The surface this binder covers is a patch of strand edged by loops, with hydrophobic side chains in the middle and small polar residues around the rim. It belongs to GH15501, a protein from Diptera, and our sequence may be just one domain of it. The binder is a nanobody, numbered sequentially along its chain rather than by an antibody scheme. Every structure and binding outcome here is computed, not measured.

Here is the target: MDLHSLFKAVLILYIIRAESSYIVNGLDLQGPIFLHEPPHRVEFSNNSGGLIECSGHGSPPPEVEWTPIPPQQDMVFQLSNGSMMFYPFTAEKYRHEVHATVYRCKLRNLVGTVLSREVHVRGGK

And here is the starting nanobody: QVQLQESGGGLVQPGGSLRLSCAASGFTSPPGLMRWYRQAPGEEREFVAFIYDKYGVTNYADSVKGRFTISRDNGKNTLYLQMNSLKPEDTAVYFCVANDDDGKESWGQGTQVTVSS

A model of the two together, with the target as the first chain:
């Protein structure tokens, strides 16, 4: 390796180090974006339960809200990442306002708000 | 008929560990959602953890986060609960729960965990 090649390699390493330092120090507030936007249709059987993923990125990290809010917490769980878990249920426990309705996931932080597409849920057989 | 059978309970000192197992049989297909509950004497049943196998999603009660780990085997016929850093307040009967093909809850008979000096 000649002296010119060594100087080029050293210069490239300095540039890479400087770029890395700048990138780490450049983070600012950022409005929410979806990492996992829910699909338009979600179907699941009553015996398996179902999962609707909704998660996002932002600075500060966004809060996840669902509308409508499911009326019974023993049927539906919101996970710490914001996704919704529908517990398995017997036919007598079927509730159309829970298992056969349209939901939307909303991401919000102090910078802004984004809404998901409508999620048409059909739980049951 | 669906059956769930827990094992692995016992007496352990505070700070100790136990691994609970739940053997599932009688399902036409592996259950999608399986969970652990516990019940101390004179108290209501309390959620501990679930695993939803379709995405490998787990969830834990706040009282056990970081200490307990739920898992299941490759065949999805055995559910596990690894319990570390056990405390006297973890003393309870532990139940495995899954749903049959009609969505009806099936509960095991339970396994006793006692955390005491």
């Amino acid at each position: 390796m000649d002296l010119h090649s060594l100087f080029k390699a050293v210069l490239i390493l300095y540039i890479i180090r400087a770029e890395s330092s700048y990138i780490v120090n450049g983070l600012d507030l950022q409005g929410p974006i979806f990492l996992h936007e829910p699909p338009h249709r979600v179907e699941f059987s009553n015996n398996s339960g179902g999962l609707i993923e909704c998660s996002g990125h932002g600075s500060p990290p966004p809060e996840v809200e669902w509308t409508p809010i499911p009326p019974q917490q023993d049927m539906v769980f919101q996970l710490s990442n914001g996704s919704m878990m529908f517990y398995p249920f017997t036919a007598e426990k079927y509730r159309h306002e829970v298992h056969a309705t349209v939901y939307r996931c909303k991401l919000r932080n102090l910078v802004g708000t984004v809404l998901s597409r409508e999620v048409h849920v059909r739980g049951g057989k | 008929q669906v059956q769930l059978q827990e094992s692995g309970g016992g007496l352990v000192q505070p700070g100790g560990s136990l691994r609970l197992s739940c053997a599932a049989s009688g399902f036409t297909s592996p259950p999608g959602l399986m969970r652990w509950y516990r019940q101390a004497p004179g108290e209501e049943r309390e959620f501990v953890a679930f695993i939803y196998d379709k995405y490998g999603v787990t969830n834990y009660a706040d009282s056990v986060k970081g200490r307990f780990t739920i898992s299941r085997d490759n065949g999805k016929n055995t559910l596990y609960l690894q319990m570390n850093s056990l405390k006297p307040e973890d003393t309870a009967v532990y139940f495995c729960v899954a749903n049959d093909d009609d969505g009806k809850e099936s509960w095991g008979q339970g396994t006793q965990v006692t955390v005491s000096s």

In the starting model, CDR2 lies across the target's L51, F77, L79 and M85, CDR1 reaches M85, Y87 and P88, and CDR3 runs beside N46 and N47. Mutations are always in the binder, and each variant is made from the running best and compared with it.

We begin in CDR3 with N99D, where the asparagine rests against the target's P88. The change badly hurts predicted binding, and the model no longer places the binder with any confidence. Aspartate has nearly the same shape, so the likely trouble is a negative charge beside a proline that cannot compensate for it.

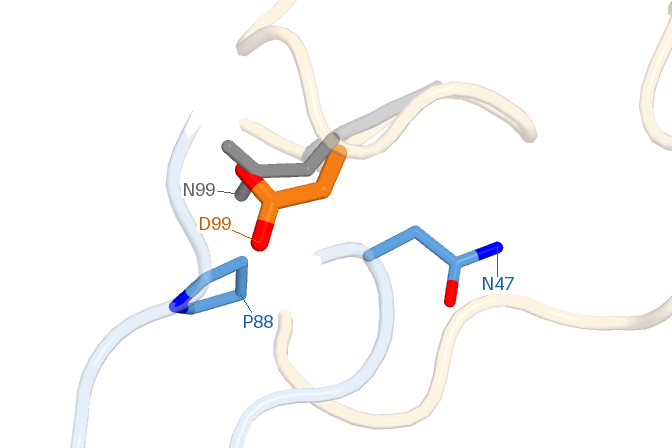
N99D laid onto the earlier design's pose near target N47 and P88, with the old side chain gray, the new one orange and the target's residues blue. Throughout, dashed lines are the polar contacts of just the one model drawn; some don't hold up in repeat predictions, and the text doesn't count them.

Next come F50Y and D100N together. F50, in CDR2, covers the target's F77, L79, M85 and Y87, while D100, in CDR3, only grazes N47. Introduce this pair and what you get is a steep decline in predicted binding, with no reliable docking. A hydroxyl pushed into a hydrophobic patch could be costly, but we cannot separate it from the change in CDR3.

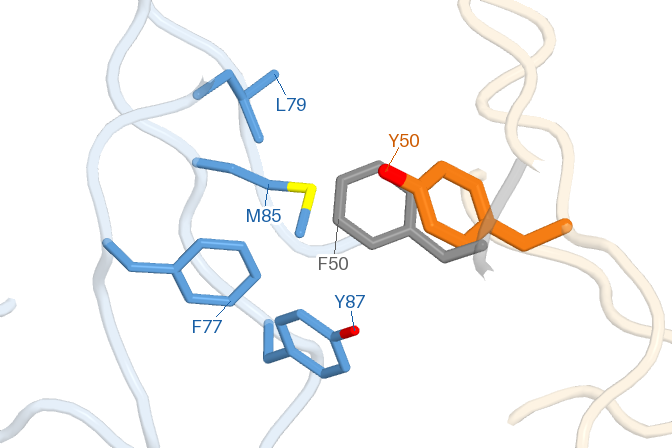
F50Y beside target F77, L79, M85 and Y87.

Now L33D, in CDR1, where leucine nestles against the target's M85, Y87 and P88. Engineered into the running best, this mutation greatly loosens modelled binding. No dependable arrangement of the complex emerges. Presumably aspartate gives up the hydrophobic fit and also pays to shed its water.

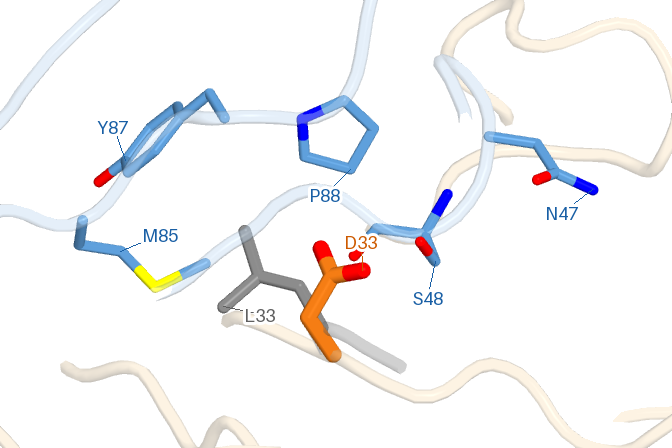
L33D laid onto the earlier design's pose, with target N47, S48, M85, Y87 and P88.

Back in CDR2, we try Y52I. The tyrosine hydrogen-bonds to the backbone of the target's G49 and lies against G49, G50, L51 and M85. The predicted grip of this variant loosens sharply, and its position on the target becomes uncertain. Isoleucine has neither a flat ring nor a polar group, and either may matter here.

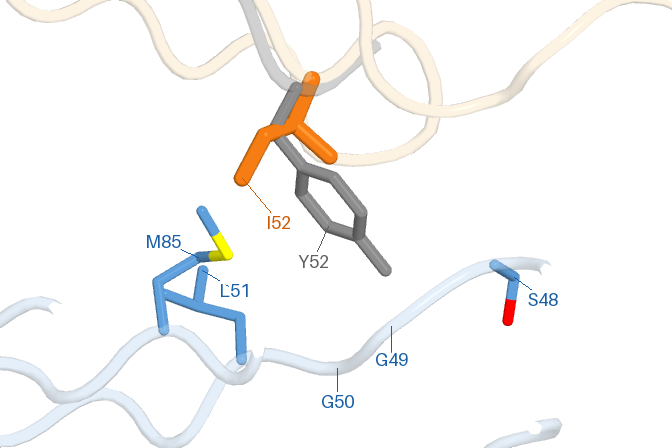
Y52I with target S48, G49, G50, L51 and M85.

The next variant combines F50L and Y52H, replacing the phenylalanine over the target's hydrophobic patch and the tyrosine at G49. Scored against the running best, its predicted binding is judged better, and we carry both mutations forward. L50 touches the target's F77 and M85, while H52 keeps M85 and hydrogen-bonds to the backbone of S48. Elsewhere, the binder's Y55 gains target G50, its V57 gains L79, and its N59 bonds to the backbone of S80. Smaller side chains may let CDR2 settle more closely, though neither mutation can take the credit alone.

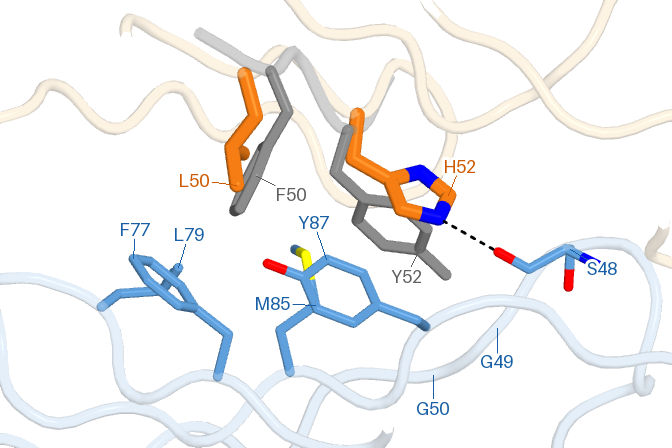
F50L and Y52H with target S48, G49, G50, F77, L79, M85 and Y87.

With H52S we replace that histidine, which meets the target's S48 and M85. The change severely hurts computed binding, leaving no trustworthy placement. Serine can hydrogen-bond, but it is probably too short to span the gap. Taken with isoleucine, this suggests that the position needs a ring and a polar group together.

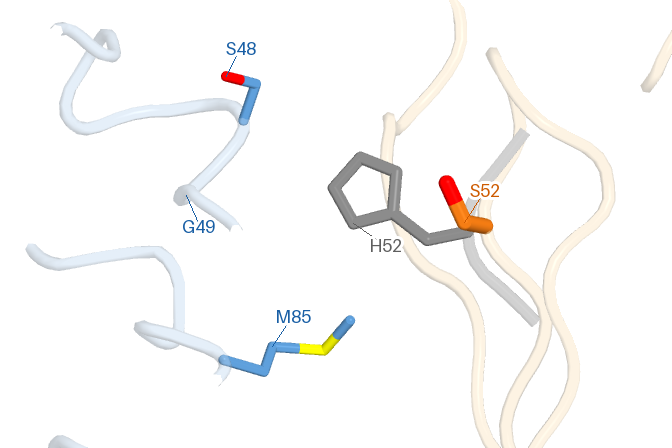
H52S laid onto the earlier design's pose, with target S48, G49 and M85.

Now L50S, where leucine leans on the target's F77 and M85. Introduce it and you get a large decline in expected binding. Serine makes no lasting contact, and the binder's N59 loses its hydrogen bonds to target S80. A small polar residue likely leaves the patch unfilled and unsettles its neighbours.

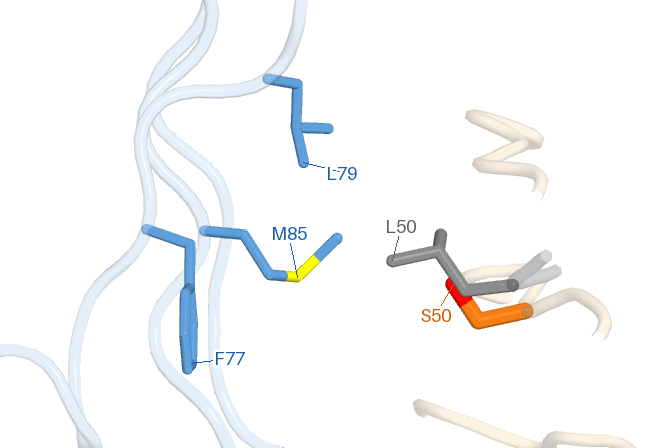
L50S with target F77, L79 and M85.

We return to CDR1 for L33Y, replacing the leucine against the target's M85, Y87 and P88. In the running best, this mutation loosens predicted binding by a wide margin. Tyrosine still reaches M85 and P88, but loses Y87. Along with the aspartate result, that points to a site suited to a compact hydrophobic side chain.

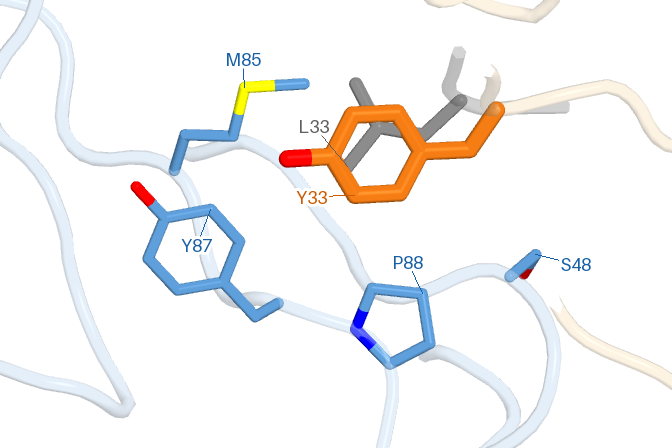
L33Y with target S48, M85, Y87 and P88.

In CDR3 we pair D101E with G103K. D101 makes a backbone hydrogen bond to the target's N47, and G103 brushes N46, N47, P88, F89 and T90. The modelled grip of this variant loosens drastically, and the binder finds no convincing seat. Lysine may crowd a spot where glycine fits, but the glutamate could also be responsible.

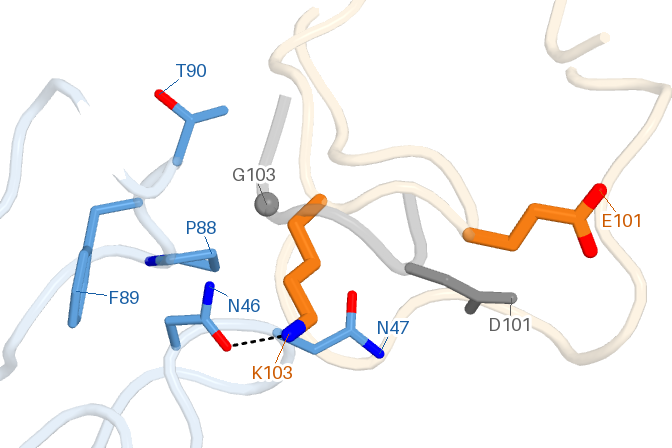
D101E and G103K with target N46, N47, P88, F89 and T90.

Next is N59D, in CDR2. The asparagine touches the target's L79 and hydrogen-bonds to S80, both backbone and side chain. Against the running best, this variant's predicted binding is judged better, so D59 stays. Aspartate keeps those interactions and also sits snugly against S80. A carboxylate is a strong acceptor for a backbone amide and a serine hydroxyl, which may explain the gain.

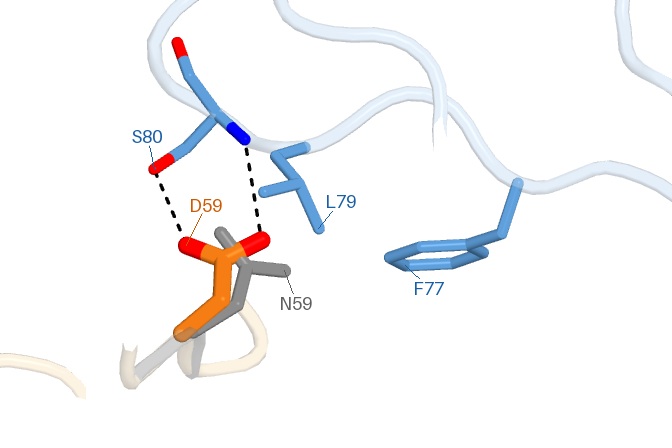
N59D with target F77, L79 and S80.

At the same position, D59F replaces the aspartate that meets the target's L79 and S80. The change hurts predicted binding a great deal. Phenylalanine touches L79 and N81, but its ring cannot replace the hydrogen bonds to S80. Although the binder's Y55 gains a bond to the backbone of target L51, its L33 loses M85, and its L50 and framework F47 lose F77. The bulky ring seems to disturb the hydrophobic centre too.

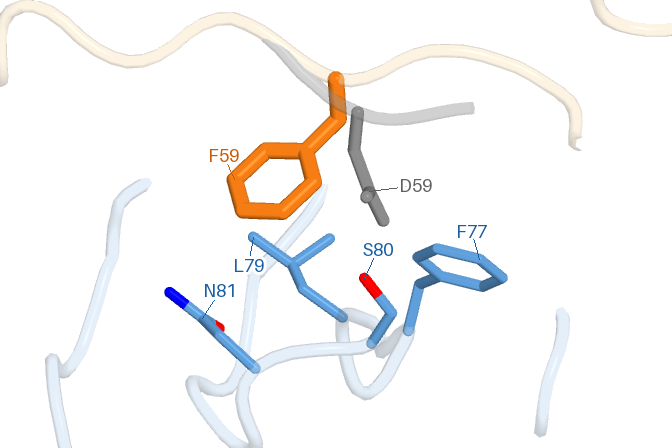
D59F with target F77, L79, S80 and N81.

Now G103Y by itself, at the glycine that skims the target's N46, N47 and the stretch from P88 to T90. Introduce it and computed binding declines. Tyrosine lies against F89 and T90, and the binder's K54 picks up target S48. But the binder's D101 and D102 lose their backbone hydrogen bonds to N47 and N46, and its H52 loses M85. The ring probably wedges CDR3 out of place.

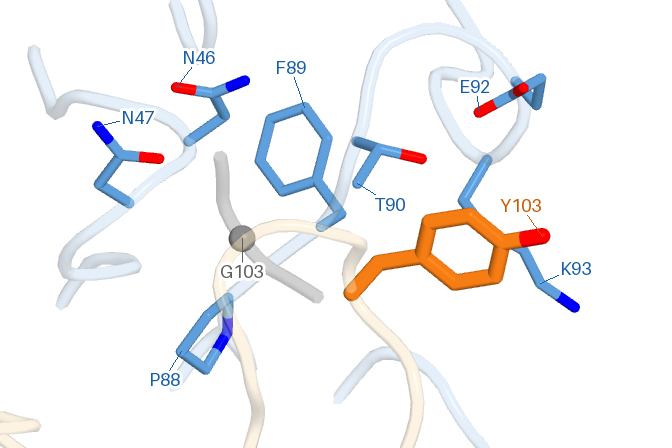
G103Y with target N46, N47, P88, F89, T90, E92 and K93.

Then Y55H, in CDR2, where tyrosine covers the target's G50 and L51. Engineered into the running best, it loosens predicted binding. Histidine meets the target's E53 instead. The binder's V57 gains L51, but its F47 loses F77, and its L50 loses both F77 and M85. The larger ring may help hold CDR2 in register over the strands.

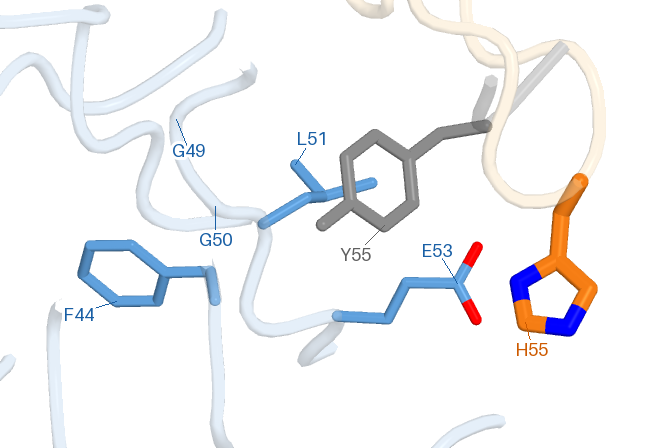
Y55H with target F44, G49, G50, L51 and E53.

D59M again replaces the aspartate bonded to the target's S80 and touching L79. The expected grip of this variant loosens greatly. Methionine reaches F77 and L79 but abandons S80, while the binder's F47 loses F77 and its D101 loses the bond to N47. Since a flexible hydrophobic chain fares as poorly as a rigid ring, the hydrogen bonds to S80 look like what matters.

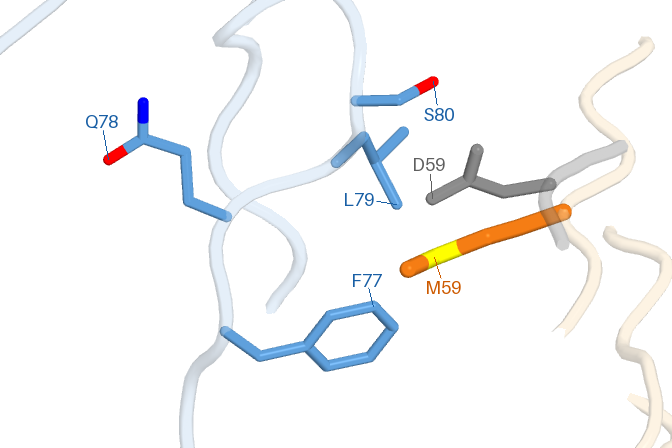
D59M with target F77, Q78, L79 and S80.

With G103T we revisit the glycine lightly touching the target's N46, N47 and P88 to T90. Scored against the running best, its predicted binding is judged worse. Threonine contacts N46, N47, F89 and T90, and even hydrogen-bonds to the backbone of F89 and T90. Yet the binder's D101 and D102 lose their backbone bonds, just as with tyrosine. New contacts apparently cannot repay the loss of the loop shape that glycine allows.

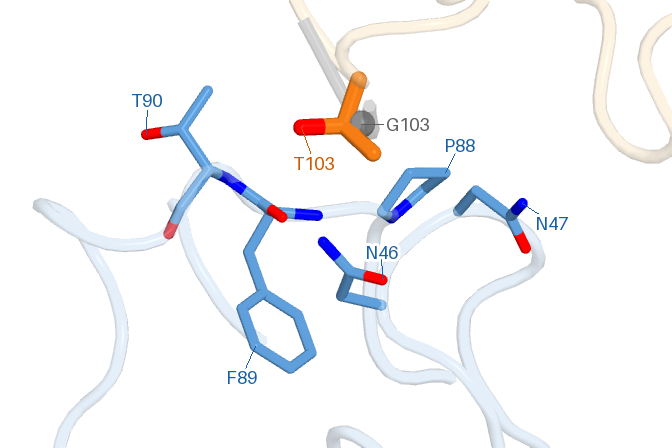
G103T with target N46, N47, P88, F89 and T90.

Over in CDR1, G32Y replaces a glycine that has no persistent contact with the target. The change helps predicted binding, and it joins the running best. Tyrosine lies against the target's N47 and S48, and the binder's R35 now reaches Y87. The ring plausibly fills unused space along the rim. The binder's D101 loses its bond to N47 here too, so that bond appears dispensable.

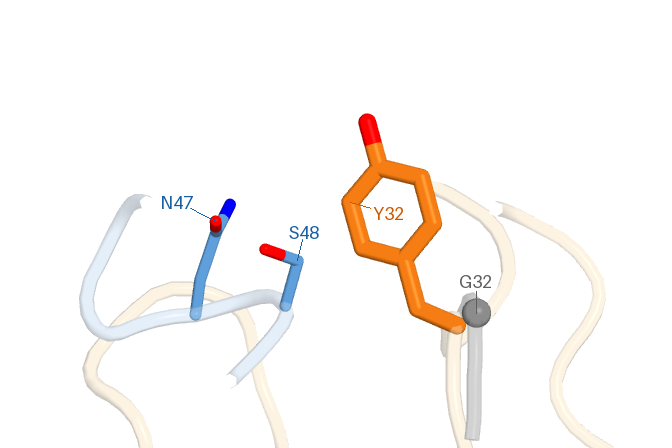
G32Y with target N47 and S48.

Next, L50I, at a leucine that now touches the target's F77, L79 and M85. Introduce it and you get essentially no shift in predicted binding, so we keep leucine. Isoleucine holds only F77, and the binder's L33 loses M85, while its V57 gains L79. A hydrophobic residue of the same size seems to serve, with neighbours making up some of the difference.

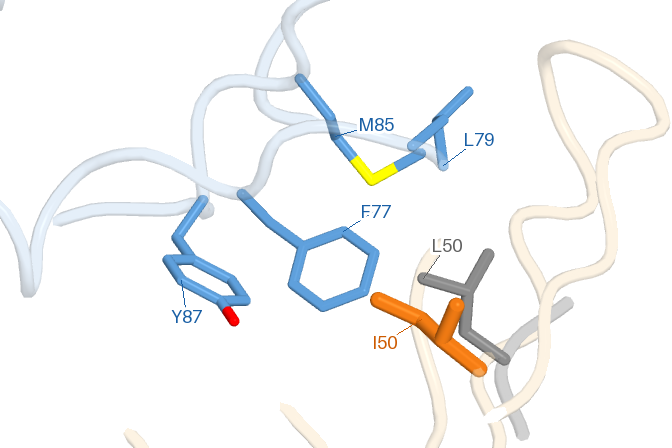
L50I with target F77, L79, M85 and Y87.

L50A shortens that same leucine over the target's F77, L79 and M85. In the running best, this mutation loosens modelled binding. Alanine makes no sustained contact, the binder's F47 loses F77, and its D59 no longer lies closely against S80. Being nonpolar is apparently not enough without the bulk to reach the patch.

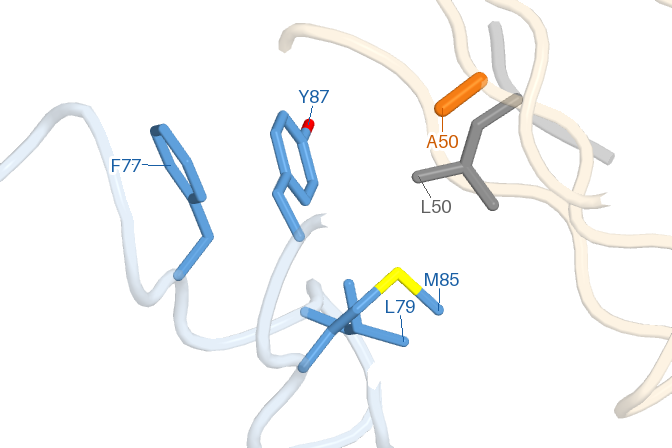
L50A with target F77, L79, M85 and Y87.

The overall best design therefore carries G32Y, F50L, Y52H and N59D. It is predicted to bind far better than the start, and its interface is modelled with confidence.

Here is its sequence: QVQLQESGGGLVQPGGSLRLSCAASGFTSPPYLMRWYRQAPGEEREFVALIHDKYGVTDYADSVKGRFTISRDNGKNTLYLQMNSLKPEDTAVYFCVANDDDGKESWGQGTQVTVSS

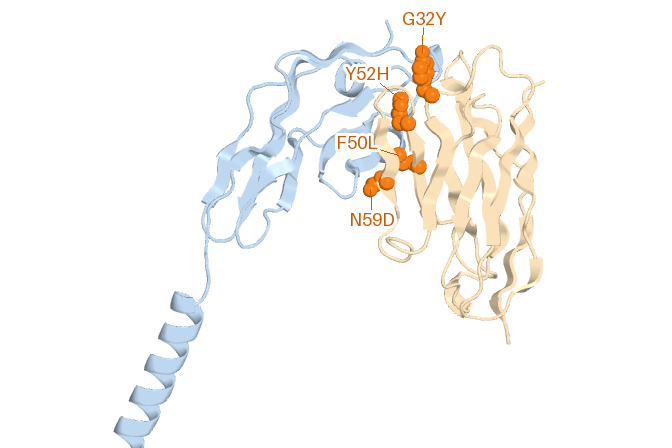
The whole final complex, with the target pale blue, the binder pale orange and the side chains that differ from the start as orange spheres.

So what does this target want? At the centre, the predictions favor medium-sized hydrophobic side chains: leucine at binder position 33 against the target's M85, Y87 and P88, and leucine or isoleucine at 50 over the patch around F77. The binder's F47 and R35 flank them, against target F77 and Y87.

Around the rim, they favor a ring that can hydrogen-bond at binder position 52, with histidine reaching the target's S48 backbone. They favor tyrosine at 32 against target N47 and S48, and at 55 over G50 and L51. Position 59 does best with a short acceptor, aspartate ahead of asparagine, for the target's S80, which the binder's K65 also bonds in the final model. In CDR3, they favor keeping N99 beside target P88 and glycine at 103, with D102 holding its backbone bond to target N46.

They disfavor aspartate at binder positions 33 and 99, a large ring at 33, small residues at 50, serine or isoleucine at 52, histidine at 55, hydrophobic residues at 59, and added bulk at 103. In these models, a new contact helps only when the rest of the binder can stay well seated.